Designing a minibinder against a CENP-V/GFA domain-containing protein

Let's begin with an aspartate. It sits on a loop just ahead of a proline-rich stretch, and it is the landmark of the site on our target, a CENP-V/GFA domain-containing protein from Pseudomonadota.

Here is the target: MRAAMQRPYRLSCHCGEIAIEVDAELSRLVECNCSTCRRSGFLHWKVDAAAVRLLTEKRRMSTYIWRGIGEGHHFCPTCGTAILRSGYPGDRVSLNARCIEGVDVFTLEVDRYDGRNDMPPGPLP

And here is our starting design, a helical minibinder of 74 residues: NRRREELKRRLRAAKGAAEATRIMWEYLEEAVELFSEMSEEEFDELFAGLSRVQREVIKEHVPYLQRYYRALRQ

This is the structural model for those sequences.
């Protein structure tokens, strides 16, 4: 029996200063090879924003905004762990599945997406 | 209408999310109208030649078109 395989899931950075709770089904993940994702190692678990509860205040995270898109990439300033990406239309967020407590990501199904070559154009001004 | 049928034809032939979304921006008004009327089943049929992740990337891009189109009207 594994309690960690049941929602809600807890995600945290390596040092433990940042934590969130996610009440959603753990679905197939996406690995993207774009310049940001290949560097961060971000493993995308996309959920409705309503499923996400911050256990620590948002201001405790640092944010990197690439080309003004969305609310950006949120990470722990102490240990550098990438946690979530937010601010996209449609009320969706992308969570870093590598941060899920009690889950071995090698056991999860991952689809690959060629974001390097197949990235949609940025939103027009 | 002629532009809407051209849009559908080009989207069916698109080889990825980048090409599909570029076409959607080229036919902005028609794309906004099309996707507002389209069921999930119709969406998957239109892009049946693309992978599930590519179709999701396209679907996630639609709100950008809708927001921009609304801003153009006001």
């Amino acid at each position: 029996m594994r309690a960690a395989m049941q929602r809600p899931y807890r995600l945290s950075c390596h040092c433990g200063e940042i934590a969130i709770e996610v009440d959603a089904e753990l679905s197939r993940l996406v690995e993207c090879n774009c310049s940001t994702c290949r560097r961060s190692g971000f493993l995308h678990w996309k959920v409705d924003a309503a499923a996400v509860r911050l256990l620590t205040e948002k201001r405790r995270m640092s944010t990197y905004i690439w080309r003004g898109i969305g609310e950006g990439h949120h990470f722990c300033p102490t240990c550098g762990t990438a946690i979530l990406r937010s601010g996209y239309p449609g009320d969706r967020v992308s969570l870093n599945a590598r941060c899920i407590e009690g889950v071995d990501v090698f056991t999860l199904e991952v689809d690959r997406y060629d974001g390097r070559n197949d990235m949609p154009p940025g939103p027009l001004p | 209408n002629r532009r809407r049928e051209e849009l559908k034809r080009r989207l069916r032939a698109a080889k990825g999310a980048a090409e599909a979304t570029r076409i959607m921006w080229e036919y902005l008004e028609e794309a906004v109208e099309l996707f507002s009327e389209m069921s999930e089943e119709e969406f998957d049929e239109l892009f049946a030649g693309l992978s599930r992740v590519q179709r999701e990337v396209i679907k996630e891009h639609v709100p950008y078109l809708q927001r921009y189109y609304r801003a153009l009207r006001q």

Every structure and effect I describe comes from computer predictions assessed where the two proteins meet, and none from measurement.

That aspartate is the target's Asp118. At the start it forms hydrogen bonds with the backbone of binder Ala17 and Ala18 in helix 2, and with binder Gln54 in helix 5. Both helices touch the target's proline-rich stretch, Pro120 to Pro125. Helix 5 also reaches the target's loop at Pro89 and its strands at Val30, Lys46, Asp111 and Tyr113. Each mutant is made from, and compared with, the best design so far, which I'll call the parent.

Mutant 1. For p.Thr21Gln with p.Trp25Thr, both in helix 2, the affinity prediction is a decline from the parent. Gln21 keeps threonine's contact with target Pro120 and adds Pro121. But Trp25 rests against target Leu124, while the much smaller threonine finds no lasting partner. I suspect the missing ring, although the two mutations aren't tested apart.

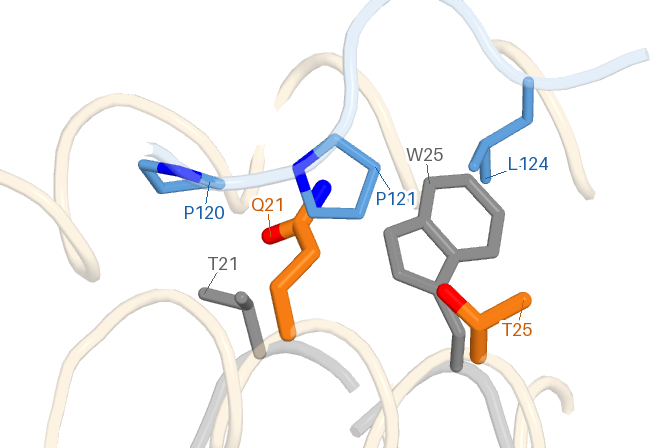
Mutations p.Thr21Gln and p.Trp25Thr, with old side chains in gray, new ones in orange, and target Pro120, Pro121 and Leu124 in blue. These views use one predicted model apiece and draw its polar contacts as dashes; the text goes by what most predictions agree on, which may be fewer bonds.

Mutant 2. In the mutant with p.Ala17Leu, p.Gln54Val, p.Glu60Asp and p.Tyr64Met, the modelled interaction is greatly weakened. No reliable binding position emerges, so we can only reason from the parent. Valine cannot supply Gln54's hydrogen bond to target Asp118, aspartate has less reach toward target Lys46, and methionine lacks the ring that lies against target Pro89 and Pro123. Any of the four mutations could contribute.

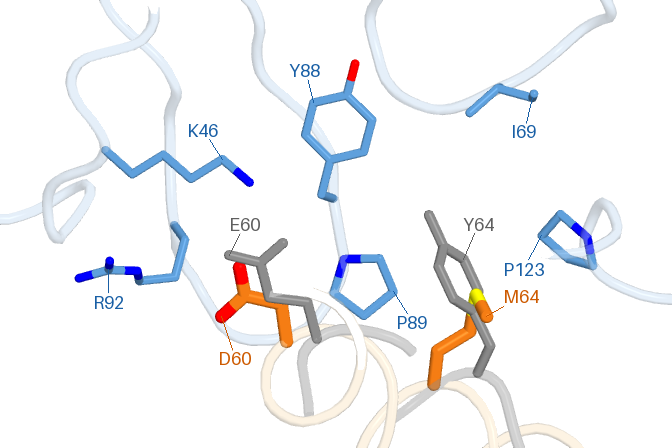
Mutations p.Tyr64Met and p.Glu60Asp, laid onto the parent's pose near target Lys46, Pro89 and Pro123.

Mutant 3. For p.Ala17Pro, p.Ala18Lys, p.Lys59Glu and p.Tyr68Arg together, predicted affinity falls far below the parent's. The binder can't be placed with confidence. Proline has no backbone NH, which may matter where the parent's backbone bonds to target Asp118. We also lose the tyrosine that meets target Leu124 and Pro125, whereas binder Lys59 has no regular partner to lose.

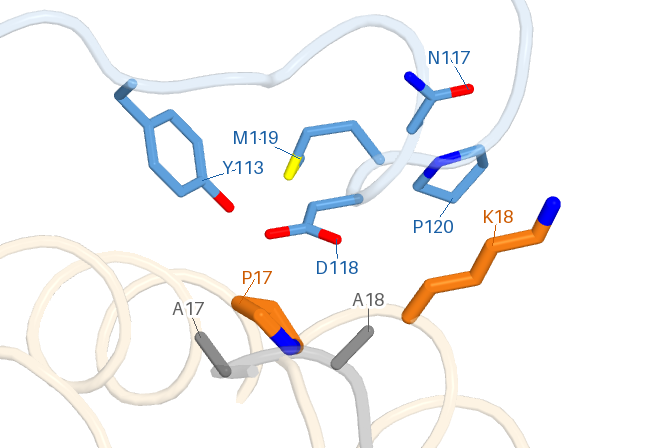
Mutations p.Ala18Lys and p.Ala17Pro, with target Tyr113 and Asn117 through Pro120.

Mutant 4. I'd call the set p.Ala17Leu, p.Arg52His, p.His61Lys and p.Tyr64Leu a heavy loser for predicted binding. In the parent, Arg52 forms a salt bridge with target Asp111, while His61 and Tyr64 set their rings against target prolines. The mutant's placement is too uncertain to tell us which change does the damage.

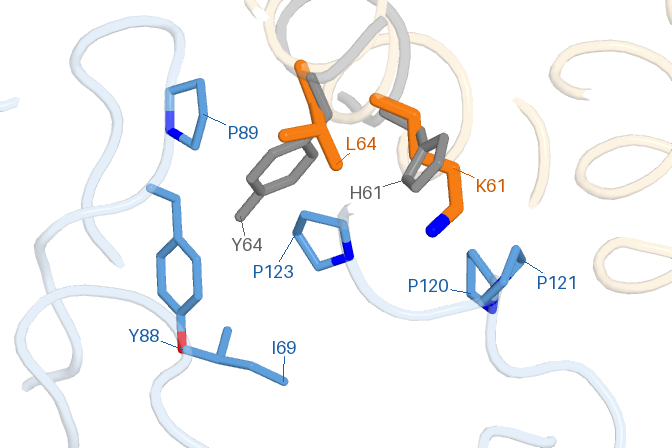
Mutations p.Tyr64Leu and p.His61Lys, overlaid on the parent's pose beside target Pro89, Pro120 and Pro123.

Mutant 5. We try p.Glu60Met with p.His61Asn in helix 5, and binding drops, per the model. Met60 still touches target Lys46 and adds Tyr88, but an uncharged side chain cannot keep glutamate's salt bridge to that lysine. Asn61 stays against target Pro120. The lost charge pair is a plausible cause, and so is the smaller side chain at 61.

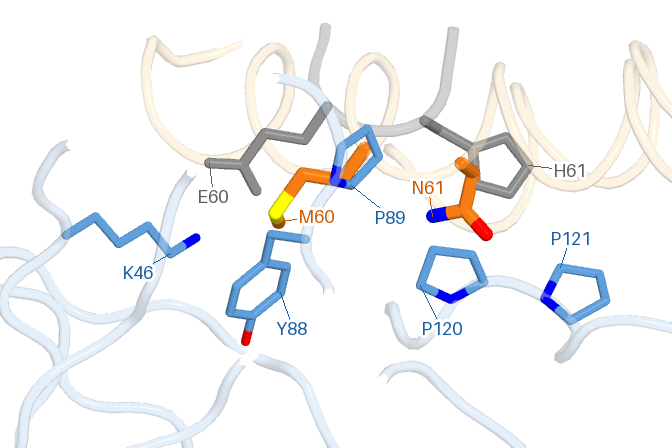
Mutations p.Glu60Met and p.His61Asn, with target Lys46, Tyr88 and Pro120.

Mutant 6. With p.Tyr64Ala alone, the modelled complex seems far more loosely bound. The parent's tyrosine reaches from helix 5 to target Pro89 and Pro123, and with alanine there is no dependable arrangement of the complex. I infer that this position needs enough side chain to reach the target's loops, and a methyl group falls short.

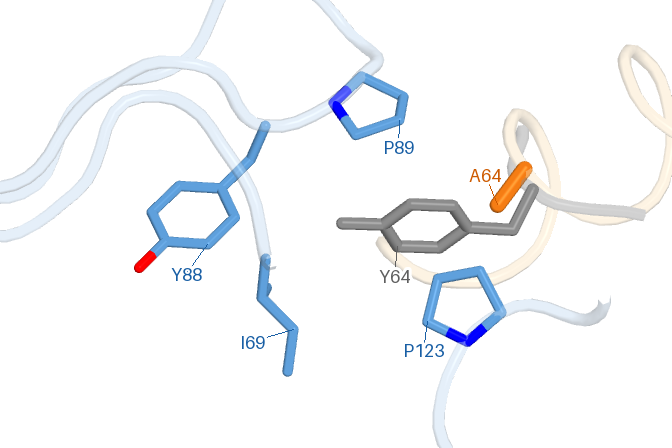
Mutation p.Tyr64Ala, laid onto the parent's pose near target Tyr88, Pro89 and Pro123.

Mutant 7. For p.Thr21Val, the affinity prediction is an improvement over the parent. Valine trades threonine's hydroxyl for a methyl and touches target Pro121 as well as Pro120. One turn along helix 2, Trp25 now rests on Pro121 and hydrogen-bonds to the backbone of target Pro121 and Gly122. Binder Ala18 loses its bond to the backbone of target Asp118, and binder Tyr68 leaves target Leu124, but the nonpolar match to the proline rings apparently outweighs both. This becomes the parent.

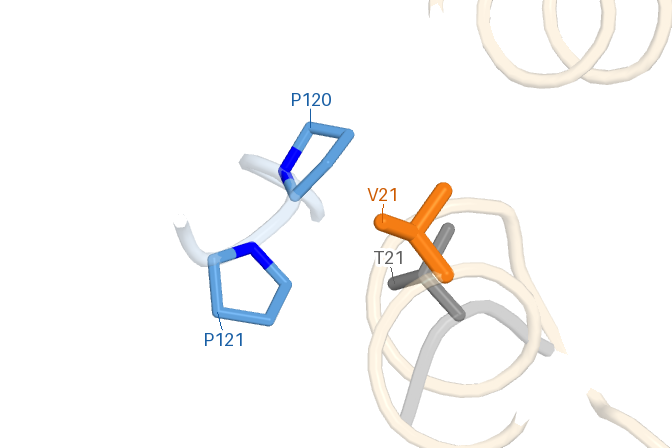
Mutation p.Thr21Val, with target Pro120 and Pro121.

Mutant 8. In the mutant with p.Ala17Glu, p.Arg22Val, p.Arg52Met and p.Val53Asp, the computed interaction is severely weakened. There is no trustworthy structure to inspect. In the parent, Ala17 sits by target Asp118 and Val53 lies against target Asp111 and Tyr113, so both new acids could be repelled. The arginines that meet target Pro121 and Asp111 are gone too.

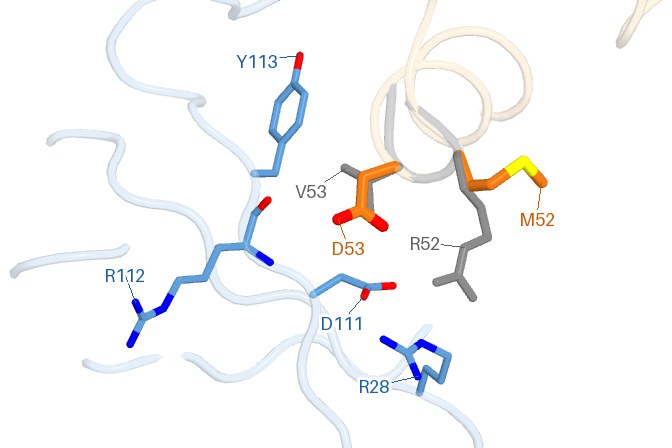
Mutations p.Val53Asp and p.Arg52Met, overlaid on the parent's pose beside target Arg28, Asp111 and Tyr113.

Mutant 9. For p.Ala17Gly with p.Tyr64Met, predicted affinity falls steeply relative to the parent. The binder's position is again unresolved. Glycine may loosen the start of helix 2 beside target Asp118, and flexible methionine may be a poor substitute for a ring that now meets target Tyr88, Pro89 and Pro123. We can't separate the two.

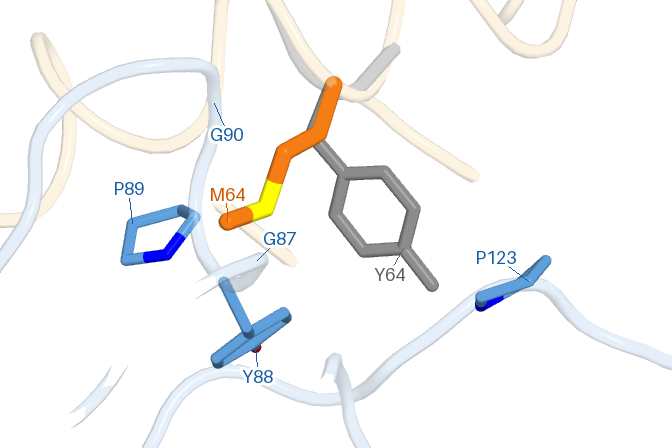
Mutation p.Tyr64Met, laid onto the parent's pose near target Tyr88, Pro89 and Pro123.

Mutant 10. I'd call the set p.Asn1Gln, p.Arg22Leu, p.Glu37Thr and p.His61Asp a loser for predicted binding, by a wide margin. It yields no convincing complex. In the parent, Asn1 and Glu37 make no consistent contact, but Arg22 touches target Pro121, and His61 hydrogen-bonds to target Tyr88 while touching Pro89 and Pro120. A short acid among those prolines is my first suspect, though unproven.

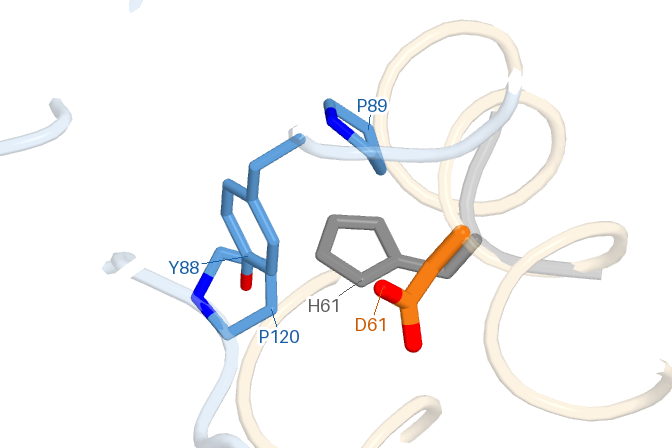
Mutation p.His61Asp, overlaid on the parent's pose beside target Tyr88, Pro89 and Pro120.

Mutant 11. We try p.Arg67Ile in helix 5, and modelled binding drops. Arginine lies against target Gly90 and pairs with Asp91, whereas isoleucine only touches target Pro89. Elsewhere, binder Gln54 and Pro63 gain some packing, but Trp25 loses its hold on target Pro121 and Gly122. A long polar side chain seems to suit position 67 better, though some of the cost may be indirect.

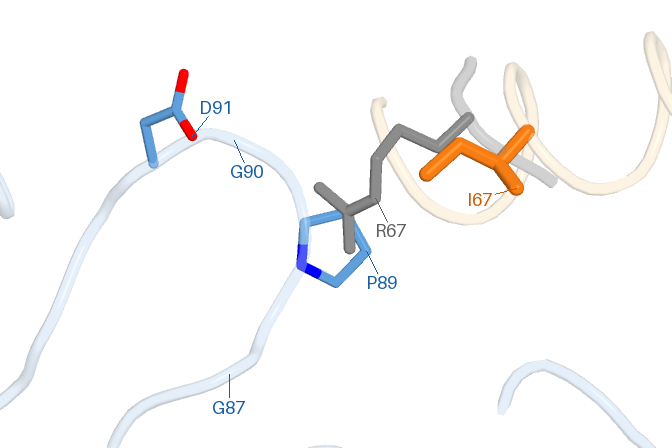
Mutation p.Arg67Ile, with target Pro89, Gly90 and Asp91.

Mutant 12. With p.Gln54Arg, the predicted complex seems about as tightly bound as the parent's. The hydrogen bond to target Asp118 becomes a salt bridge, and the arginine leans on target Tyr113. Meanwhile binder Tyr64 slips off target Pro123. Perhaps the gains and the loss cancel. We keep the parent as it is.

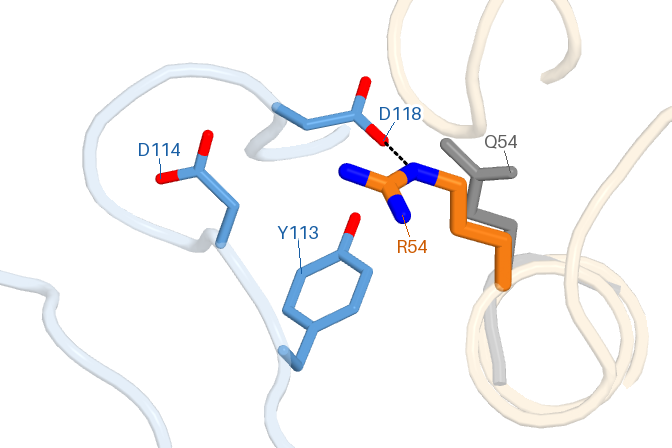
Mutation p.Gln54Arg, with target Tyr113, Asp114 and Asp118.

Mutant 13. For p.His61Trp with p.Tyr64Glu, the affinity prediction is an improvement over the parent. Trp61 gives up histidine's hydrogen bond to target Tyr88, but its larger ring keeps Pro89 and Pro120 and extends to Pro121 and Gly122. Binder Glu64 leaves target Tyr88 and Pro123, holds on to Pro89, and hydrogen-bonds to the backbone of Gly90. So position 64 can do without a ring, at least beside Trp61. The credit belongs to the pair, and both go forward.

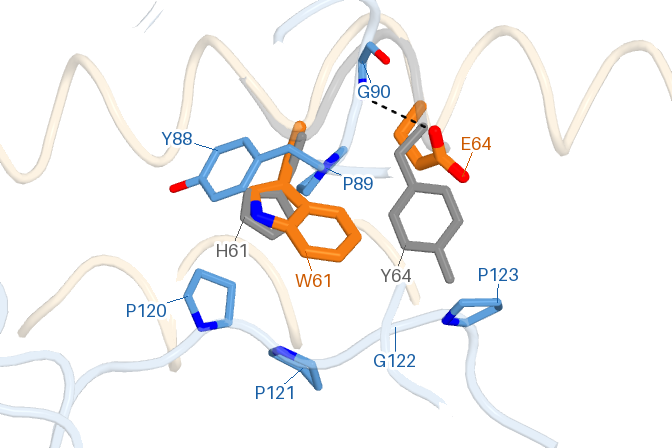
Mutations p.His61Trp and p.Tyr64Glu, with target Tyr88 through Gly90 and Pro120 through Pro123.

Mutant 14. In the p.Ala18Trp mutant, the predicted interaction is greatly weakened. Ala18 sits against target Asp118 and bonds to it through the backbone. With tryptophan, the model cannot settle on a position for the binder. The likely reading is that this end of helix 2 has no room for so large a ring.

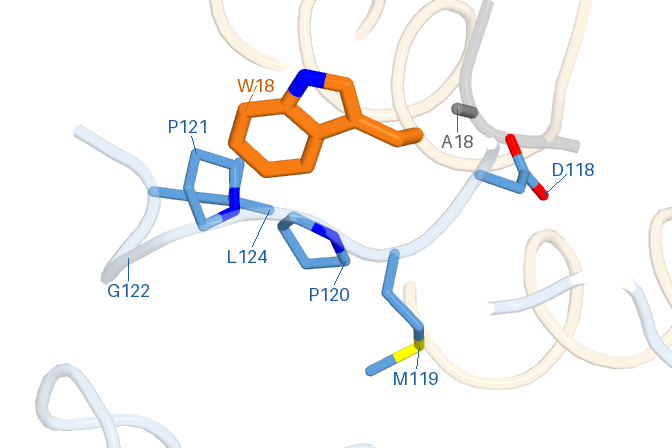
Mutation p.Ala18Trp, with target Asp118 through Gly122 and Leu124.

Mutant 15. For p.Gly16Ser, p.Val21Met, p.Glu64Tyr and p.Tyr68Arg together, computed affinity falls sharply. Ser16, in the loop before helix 2, gains a hydrogen bond to target Asp118, and Met21 keeps valine's proline partners. But the restored Tyr64 trades target Pro89 and Gly90 for Pro123, while binder Arg68 loses Pro123 and finds nothing lasting. Those losses may explain the result, and the added hydrogen bond doesn't rescue it.

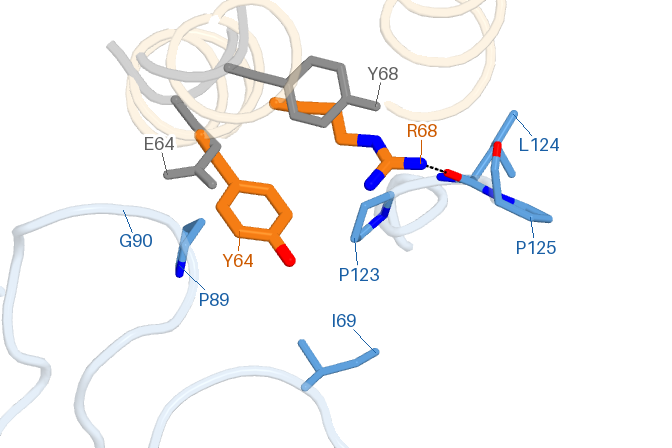
Mutations p.Glu64Tyr and p.Tyr68Arg, with target Pro89, Gly90 and Pro123 through Pro125.

Mutant 16. I'd call the set p.Glu26Lys, p.Gln54Arg, p.Glu56Asp and p.Pro63Val a winner for predicted binding. Arg54 again pairs with target Asp118 and lies on Tyr113. Val63 settles against target Gly90, which proline only brushes, and binder Glu64 gains target Tyr88. Binder position 26 still just grazes target Leu124, and 56 still has no regular partner. Since p.Gln54Arg alone is neutral in an earlier parent, removing a proline from helix 5 is a tempting explanation, but nothing isolates it. All four go forward.

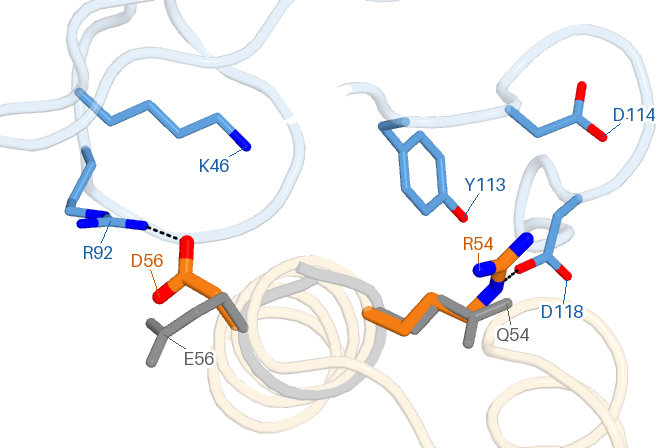
Mutations p.Gln54Arg and p.Glu56Asp, with target Lys46, Arg92, Tyr113 and Asp118.

Mutant 17. We try p.Ala17His, and binding drops a long way, per the model. Where alanine offers only a backbone bond to target Asp118, histidine touches target Tyr113, Asp118 and Pro120, with hydrogen bonds to Tyr113 and the Asp118 backbone. Yet binder Ala18 loses Asp118 altogether, and binder Arg54 comes off Tyr113. The ring seems to win its contacts by displacing more valuable ones.

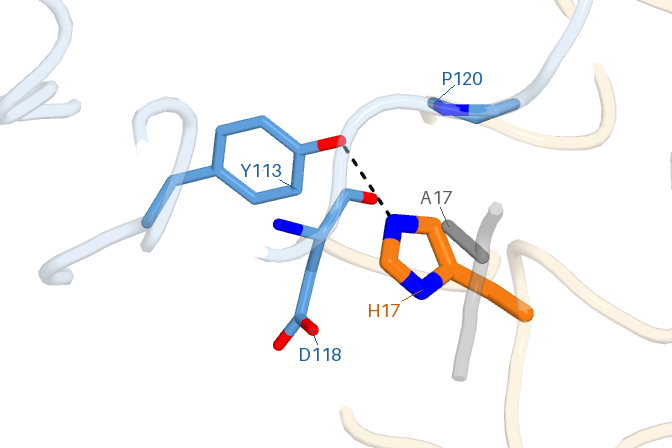
Mutation p.Ala17His, with target Tyr113, Asp118 and Pro120.

Mutant 18. With p.Glu60Tyr, the modelled complex seems more loosely bound. In this parent, Glu60 forms salt bridges with target Lys46 and Arg92. Tyrosine touches both and hydrogen-bonds to Arg92, but offers no charge, which is probably the cost. Binder Trp61 and Glu64 also lose target Tyr88, and Glu64 loses its bond to target Gly90. A salt bridge from binder Arg67 to target Asp91 doesn't make up the difference.

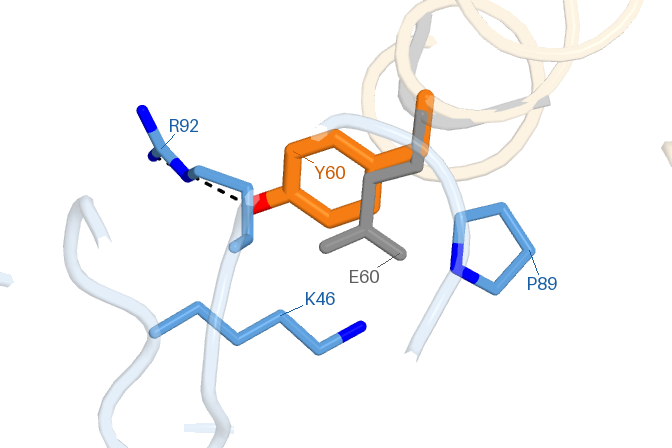
Mutation p.Glu60Tyr, with target Lys46, Pro89 and Arg92.

That leaves mutant 16 as the best design overall, with a confidently modelled interface and predicted binding far better than at the start. It carries p.Thr21Val, p.Glu26Lys, p.Gln54Arg, p.Glu56Asp, p.His61Trp, p.Pro63Val and p.Tyr64Glu.

Here is its sequence: NRRREELKRRLRAAKGAAEAVRIMWKYLEEAVELFSEMSEEEFDELFAGLSRVRRDVIKEWVVELQRYYRALRQ

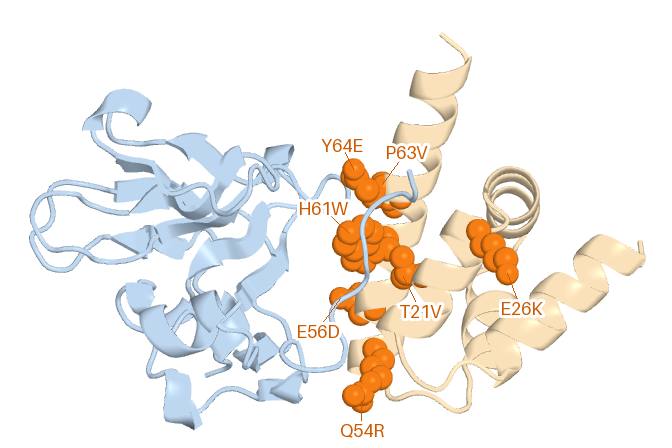
The whole final complex, with the target in pale blue, the binder in pale orange, and side chains that differ from the start as orange spheres.

So what does this target want? Along its stretch from Pro120 to Leu124, the predictions favor nonpolar and aromatic partners: valine at binder position 21, tryptophans at 25 and 61, and tyrosine at 68. Of these, only the valine is tested alone. At target Asp118, they favor alanines at binder positions 17 and 18, presumably to let the backbone approach, and either glutamine or arginine at 54. Binder Val53 and Val57 cover target Tyr113, though neither is tested separately.

Around the target's loop from Tyr88 to Arg92, the predictions favor reach and polarity. That means glutamate at binder position 60, facing target Lys46 and Arg92, and arginine at 67, near target Gly90 and Asp91. Position 64 seems to need a side chain that engages target Pro89, with glutamate serving well alongside binder Trp61 and Val63.

Finally, the predictions argue against bulk at 17 or 18, cutting 64 back to alanine, and removing the charge at 60 or 67. On weaker evidence, from combined mutations, they also disfavor aspartate at 53 or 61 and arginine at 68. And they favor judging each new contact by what it costs the rest of the interface.